Mutating a minibinder against a Williamsia TY-Chap C-terminal domain-containing protein

Target, a TY-Chap C-terminal domain-containing protein from Williamsia (possibly one domain of it): MASRRTGTPRTGTRGISDELEQLLTLSRAQIDRALTDDGARDGLIELSLDEDLELREAAAAALDRGDDEHARAYEQEASAWRHTARLLRGETGSDRSARSRTA

Starting minibinder: SSPVEKEAEQSIKEFREVKDLNDQTDDPEVKKVFKKFKLSFIILQLNLQSLEEAIESGAPPAEIAELESDVADQIRIFQSLKEQFLKALAESQ

Predicted structure:
């Protein structure tokens, strides 16, 4: 909380590209397309949310069999996909204005 | 940087290289192996984190040795799956 005042300190697609690469979910090619093509971005948001759901289901299955190590691994990856989806939607910190602009 | 940090950085670099290759193909067998490879990468990162935390907290030497063995085993699995991925990719082309 204290280390973050507003959205990212970088503006534009370069800063978001670096953040997306650090998550280790999308490829560089996917990131580049998501930042230049709205249709590709929307598809990659859906893909990210689908991966999140699949991994959360895998984590639940791992917990049912007592495999806490794999459950944590699945949950960690699911979180990275949720963060990927949020970055693609522009929901980094206080960046909710993009969704509310329908004027 | 610590040997744990160096291993984490190296494995992240290797993961990114394999992931970029995976995205250039739609072959289902390659995708299937990649999913296993990705899981092995995530477990390796968690093993490295556990080892680092045990070292920092001054855990007993027997516990640290067990965690080091777990990391070594997981590195072998990670490398084996990387090789399986590259073989599947080569066969797909």
């Amino acid at each position: 909380m204290a280390s973050r005042r507003t959205g990212t300190p970088r503006t534009g697609t370069r800063g978001i590209s670096d953040e997306l690469e650090q998550l280790l979910t999308l490829s560089r090619a996917q990131i580049d397309r998501a930042l230049t093509d709205d249709g590709a971005r929307d598809g990659l948001i859906e893909l990210s949310l689908d991966e999140d759901l699949e991994l959360r289901e895998a984590a639940a299955a791992a917990l049912d069999r007592g495999d806490d190590e794999h459950a944590r691994a699945y949950e960690q990856e699911a979180s990275a996909w949720r963060h990927t989806a949020r970055l693609l939607r522009g929901e980094t910190g206080s960046d909710r204005s993009a969704r509310s602009r329908t004027a | 940087s610590s040997p744990v940090e160096k291993e984490a950085e190296q494995s992240i670099k290797e993961f990114r290289e394999v992931k970029d290759l995976n995205d250039q193909t739609d072959d289902p067998e390659v995708k299937k192996v990649f999913k296993k490879f990705k899981l092995s990468f995530i477990i390796l990162q968690l093993n490295l984190q556990s080892l680092e935390e045990a070292i920092e907290s001054g855990a007993p030497p027997a516990e640290i040795a067990e965690l080091e063995s777990d990391v070594a085993d997981q590195i072998r699995i990670f490398q084996s799956l990387k090789e399986q991925f590259l073989k599947a990719l080569a066969e797909s082309q």

All structures and binding effects described here are computed rather than measured.

1. Q: Binder Leu46 rests against target Arg72 and Ala73. What does L46V do? A: Predicted affinity falls, so the starting design remains the baseline, the best design so far and the parent of the next mutant. No reliable binding arrangement emerges; valine may be too short to reach this surface.

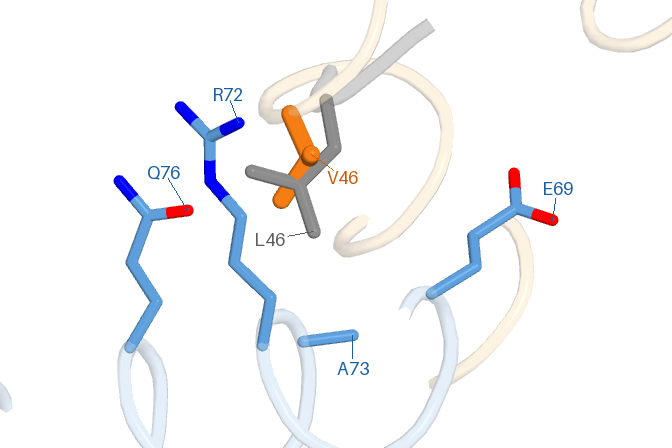
L46V near target Arg72 and Ala73, with the old side chain gray, the new one orange and target residues blue. These views use one predicted model apiece and draw its polar contacts as dashes; the discussion ignores those that don't recur across predictions.

2. Q: Binder Lys38 forms a salt bridge with target Glu77. How does K38R fare? A: It is predicted to be beneficial and joins the baseline. Arginine pairs with both target Glu51 and Glu77, probably because its broad charged group can span the two acids.

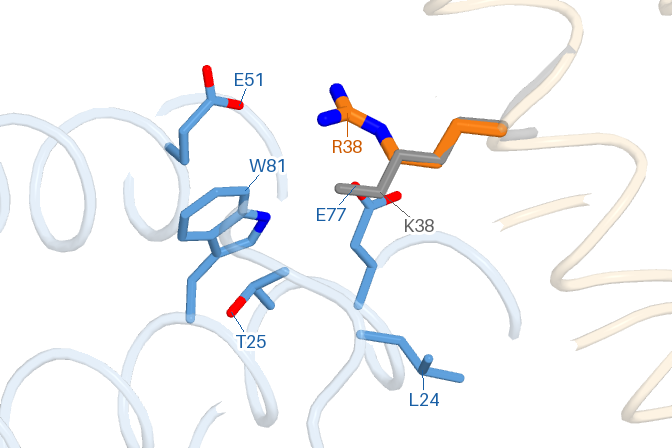
K38R beside target Glu51 and Glu77.

3. Q: Binder Asp23 hydrogen-bonds to target Ser27 and touches target Gln30. What follows from D23Q? A: The mutation is computed to be unfavorable and is dropped. The mutant cannot be placed with confidence, perhaps because the longer glutamine fits poorly here.

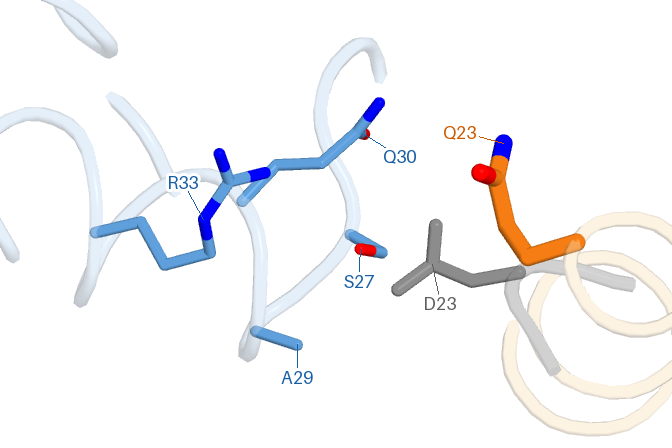
D23Q near target Ser27 and Gln30.

4. Q: What happens when R38W replaces the binder arginine bridging target Glu51 and Glu77? A: Predicted affinity falls sharply, and Arg38 stays. The modelled complex is uncertain, but a bulky, uncharged ring cannot form salt bridges, which likely accounts for the loss.

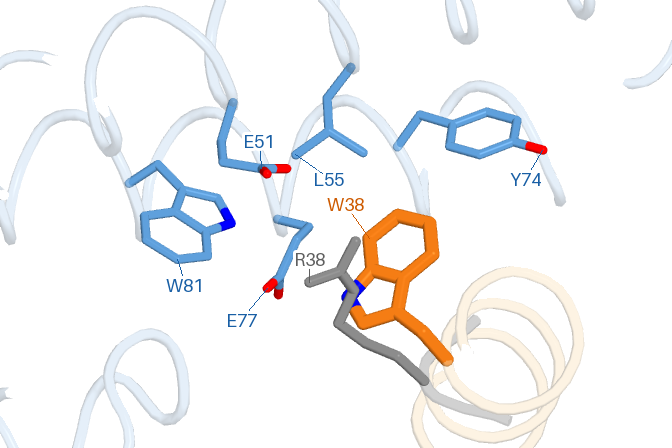
R38W among target Glu51, Glu77 and Trp81.

5. Q: Binder Leu39 lies against target His70, Ala73 and Tyr74. What is the effect of L39Q? A: It is predicted to be strongly deleterious and is discarded. No dependable complex results. This largely aromatic patch presumably suits a hydrocarbon side chain better than a polar amide.

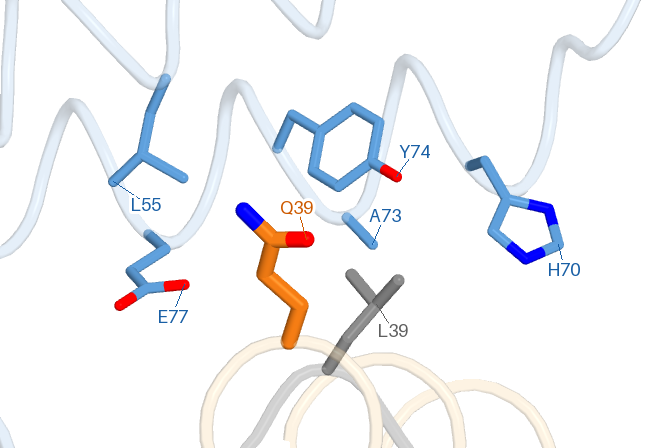
L39Q facing target His70, Ala73 and Tyr74.

6. Q: Binder Ile42 contacts target Ala73 and Gln76. How does I42T compare? A: Predicted affinity rises markedly, making this mutant the baseline. Threonine keeps both contacts and hydrogen-bonds to target Glu77, as does the backbone of binder Leu39. A smaller, hydroxyl-bearing side chain may accommodate that acid better.

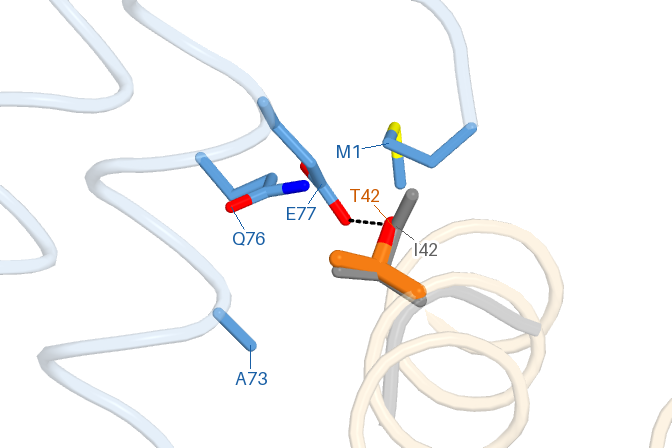
I42T with target Ala73, Gln76 and Glu77.

7. Q: Binder Leu39 now touches target His70, Ala73 and Tyr74, with a backbone hydrogen bond to target Glu77. What about L39R? A: This is computed to be highly unfavorable, so leucine remains. Arginine retains only the target Tyr74 contact. As with glutamine, polarity seems a poor match for this patch.

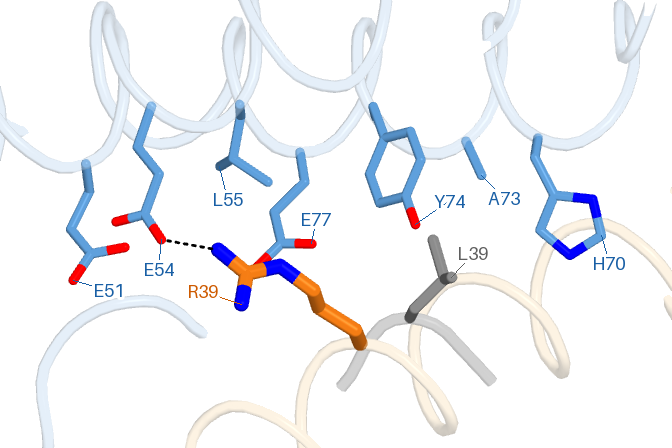
L39R near target His70, Tyr74 and Glu77.

8. Q: Binder Lys19 touches target loop residues Leu26 and Ser27, hydrogen-bonding to the former's backbone. What does K19I bring? A: The mutation is computed to be favorable and is carried forward. Isoleucine meets target Leu24 and Ser27, while binder Arg16 takes over the backbone bond and reaches target Arg28. The likely gain is nonpolar packing with that bond preserved.

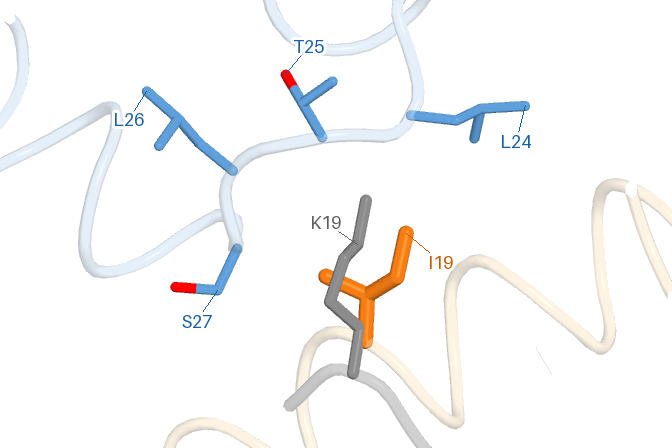
K19I beside target Leu24, Leu26 and Ser27.

9. Q: With binder Ile19 against target Leu24 and Ser27, how does I19S turn out? A: Predicted affinity falls steeply, and the baseline stands. Serine only grazes target Ser27, and binder Arg16 loses target Leu26 and Arg28. Serine is probably too small and polar to cover the loop.

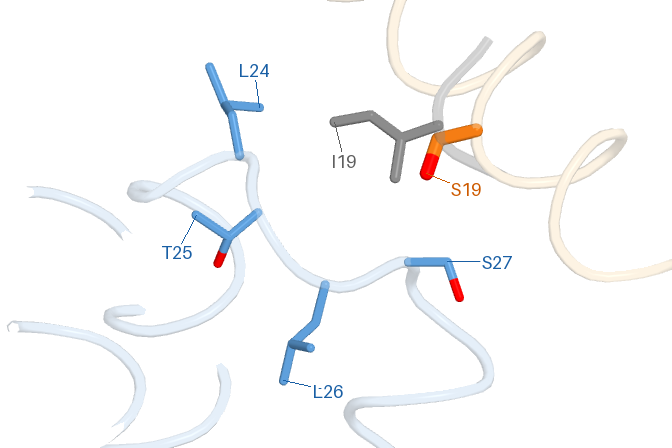
I19S near target Leu24 and Ser27.

10. Q: Binder Arg16 hydrogen-bonds to the target backbone at Glu21 and Leu26 and touches target Glu21, Leu24 and Arg28. What does R16F do? A: It is predicted to be strongly deleterious and is not kept. Phenylalanine still touches target Glu21 and Leu24 but makes neither hydrogen bond, suggesting that packing alone is insufficient here.

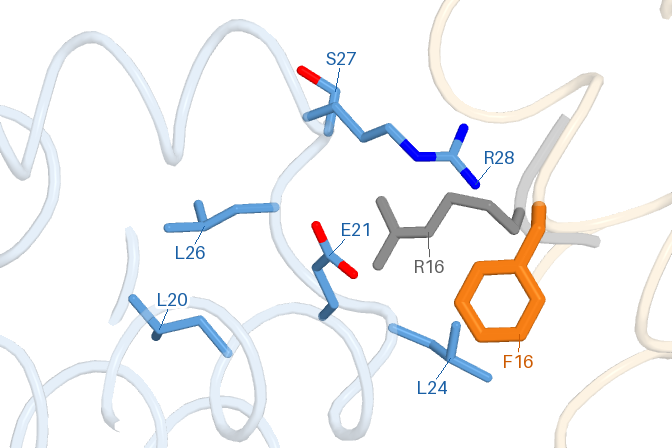
R16F with target Glu21, Leu24, Leu26 and Arg28.

11. Q: Binder Leu46 sits on target Arg72, Ala73 and Gln76. What comes of L46M? A: The mutation is predicted to be neutral, and leucine is retained. Methionine still reaches target Arg72 and Ala73, so it may supply the length that valine lacks.

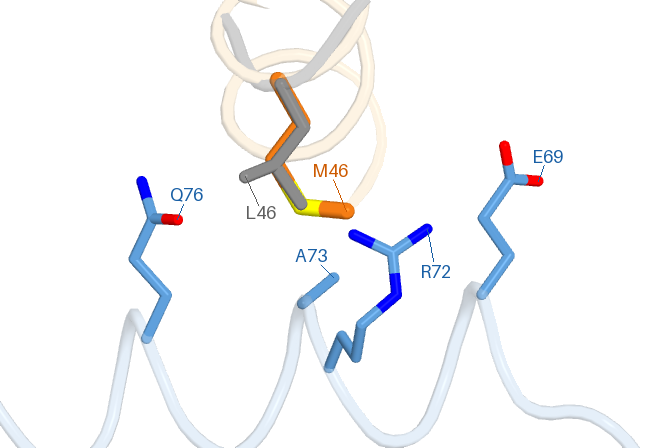
L46M beside target Arg72, Ala73 and Gln76.

12. Q: I19F puts a ring where binder Ile19 meets target Leu24 and Ser27. What is the result? A: Predicted affinity falls, leaving the baseline as it is. Phenylalanine covers target Leu24, Thr25 and Leu26, but binder Arg16 loses target Glu21 and binder Ile12 loses target Leu24. The ring's bulk may displace its neighbors.

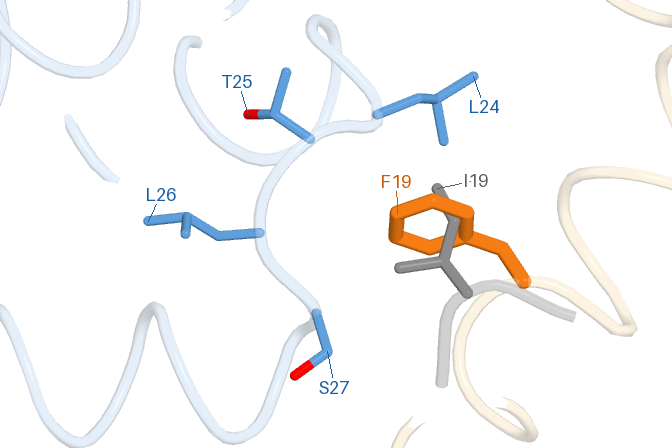
I19F against target Leu24, Thr25 and Leu26.

13. Q: Binder Ile43 touches target Glu69. How does I43Y fare? A: It is computed to be highly unfavorable and is set aside. Tyrosine adds contacts with target His70 and Ala73, including hydrogen bonding to the histidine, which binder Leu39 no longer touches. Crowding is possible, but the contacts do not explain so large a loss.

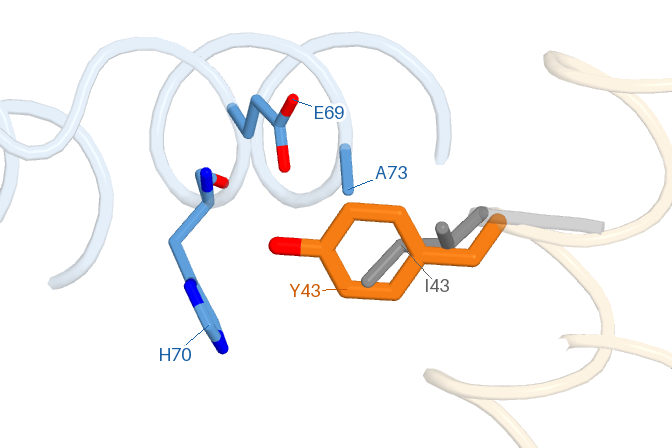
I43Y with target Glu69, His70 and Ala73.

14. Q: Binder Arg16 bonds to the target backbone at Glu21 and Leu26 while lying near the positive target Arg28. What does the charge reversal R16E do? A: Predicted affinity falls sharply, so arginine stays. The binder shifts, glutamate finds no lasting partner, and binder Asp20 loses its salt bridge to target Arg28. Donating hydrogen bonds apparently matters more than relieving charge repulsion.

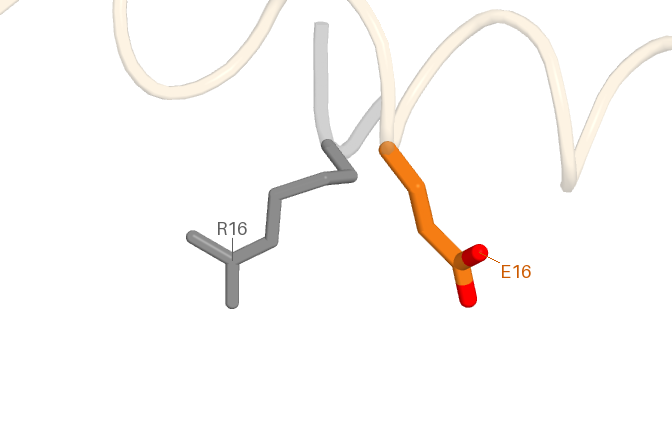
R16E, with the old binder overlaid on the new pose and no target residue close enough to draw.

15. Q: D23S shortens binder Asp23, which hydrogen-bonds to target Ser27 and touches target Gln30. What follows? A: Predicted affinity is about the same, and the baseline is unchanged. Serine merely brushes target Ser27, implying that the aspartate's contacts add little.

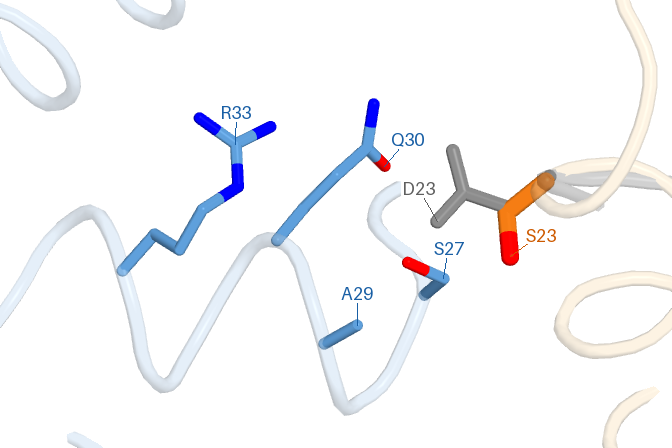
D23S near target Ser27 and Gln30.

16. Q: How does I19Y compare with binder Ile19, which contacts target Leu24 and Ser27? A: It is predicted to be deleterious, and isoleucine remains. Tyrosine touches target Leu24 and hydrogen-bonds to the target Leu26 backbone. However, binder Ile12 and Arg16 lose the same contacts as with phenylalanine, again suggesting excess bulk.

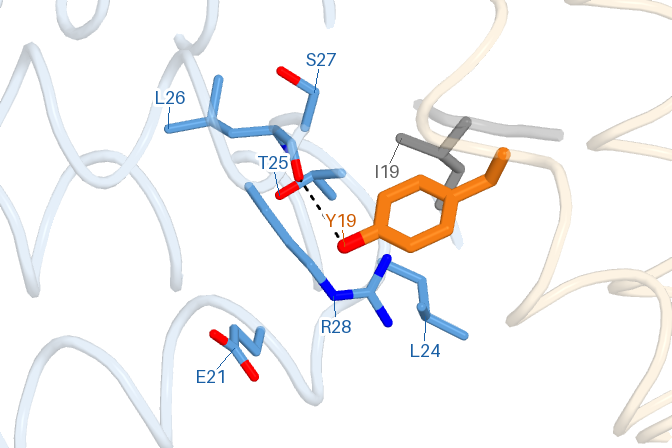
I19Y among target Glu21, Leu24 and Leu26.

17. Q: D23A trims binder Asp23, the partner of target Ser27 and Gln30, to a methyl side chain. What happens? A: The mutation is predicted to be neutral and is not adopted. Alanine makes only faint contact with target Ser27. This position seems to tolerate short side chains, polar or otherwise.

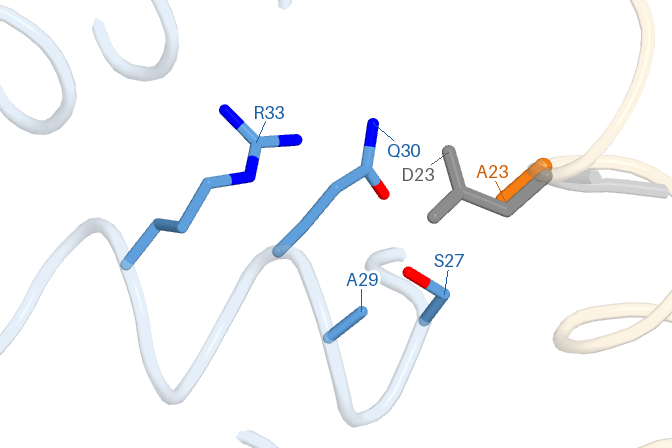
D23A beside target Ser27 and Gln30.

18. Q: Binder Ile12 leans on target Leu24. What is the effect of I12V? A: Predicted affinity holds steady, and the baseline keeps isoleucine. Valine preserves the contact, so the extra carbon appears dispensable.

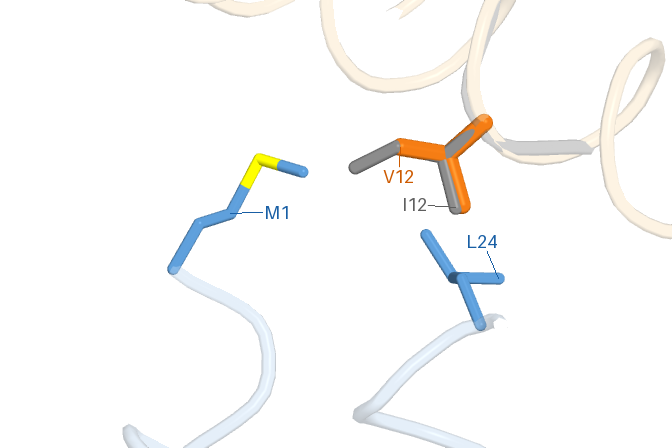
I12V near target Met1 and Leu24.

The best design combines K19I, K38R and I42T, with a confidently modelled interface and much more favorable predicted binding than the start: SSPVEKEAEQSIKEFREVIDLNDQTDDPEVKKVFKKFRLSFTILQLNLQSLEEAIESGAPPAEIAELESDVADQIRIFQSLKEQFLKALAESQ

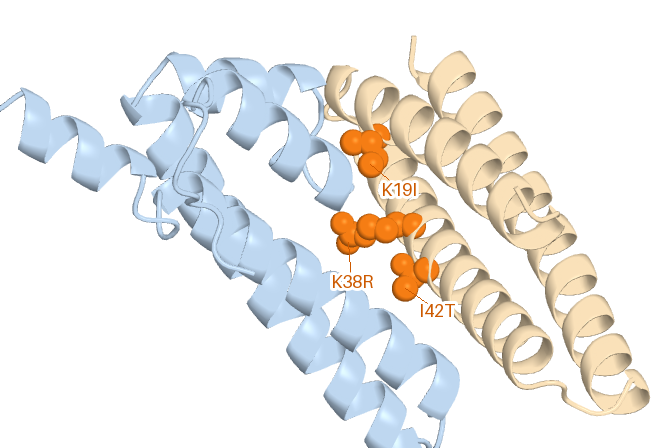
The final complex, with the target pale blue, the binder pale orange and the side chains changed by K19I, K38R and I42T as orange spheres.

Along the binder's first helix, the predictions favor nonpolar cover for target Leu24 together with hydrogen bonds to the nearby target backbone. Binder Arg16 supplies those bonds, and position 19 does best with a medium-sized hydrophobic residue, isoleucine. Binder position 12 accepts isoleucine or valine, and position 23 accepts short side chains.

Along the binder's second helix, they favor arginine at 38 facing target Glu51 and Glu77, leucine at 39 against target His70 and Tyr74, and leucine or methionine at 46. The small, polar threonine is preferred at 42, although its hydrogen bond to target Glu77 is absent from the final model and may not explain the gain.

The predictions argue against replacing binder Arg16 or Arg38 with an aromatic residue, reversing the charge at 16, or making 39 polar. They also disfavor serine or rings at 19, glutamine at 23, tyrosine at 43 and valine at 46. A larger side chain's new contacts should be weighed against those its neighbors lose.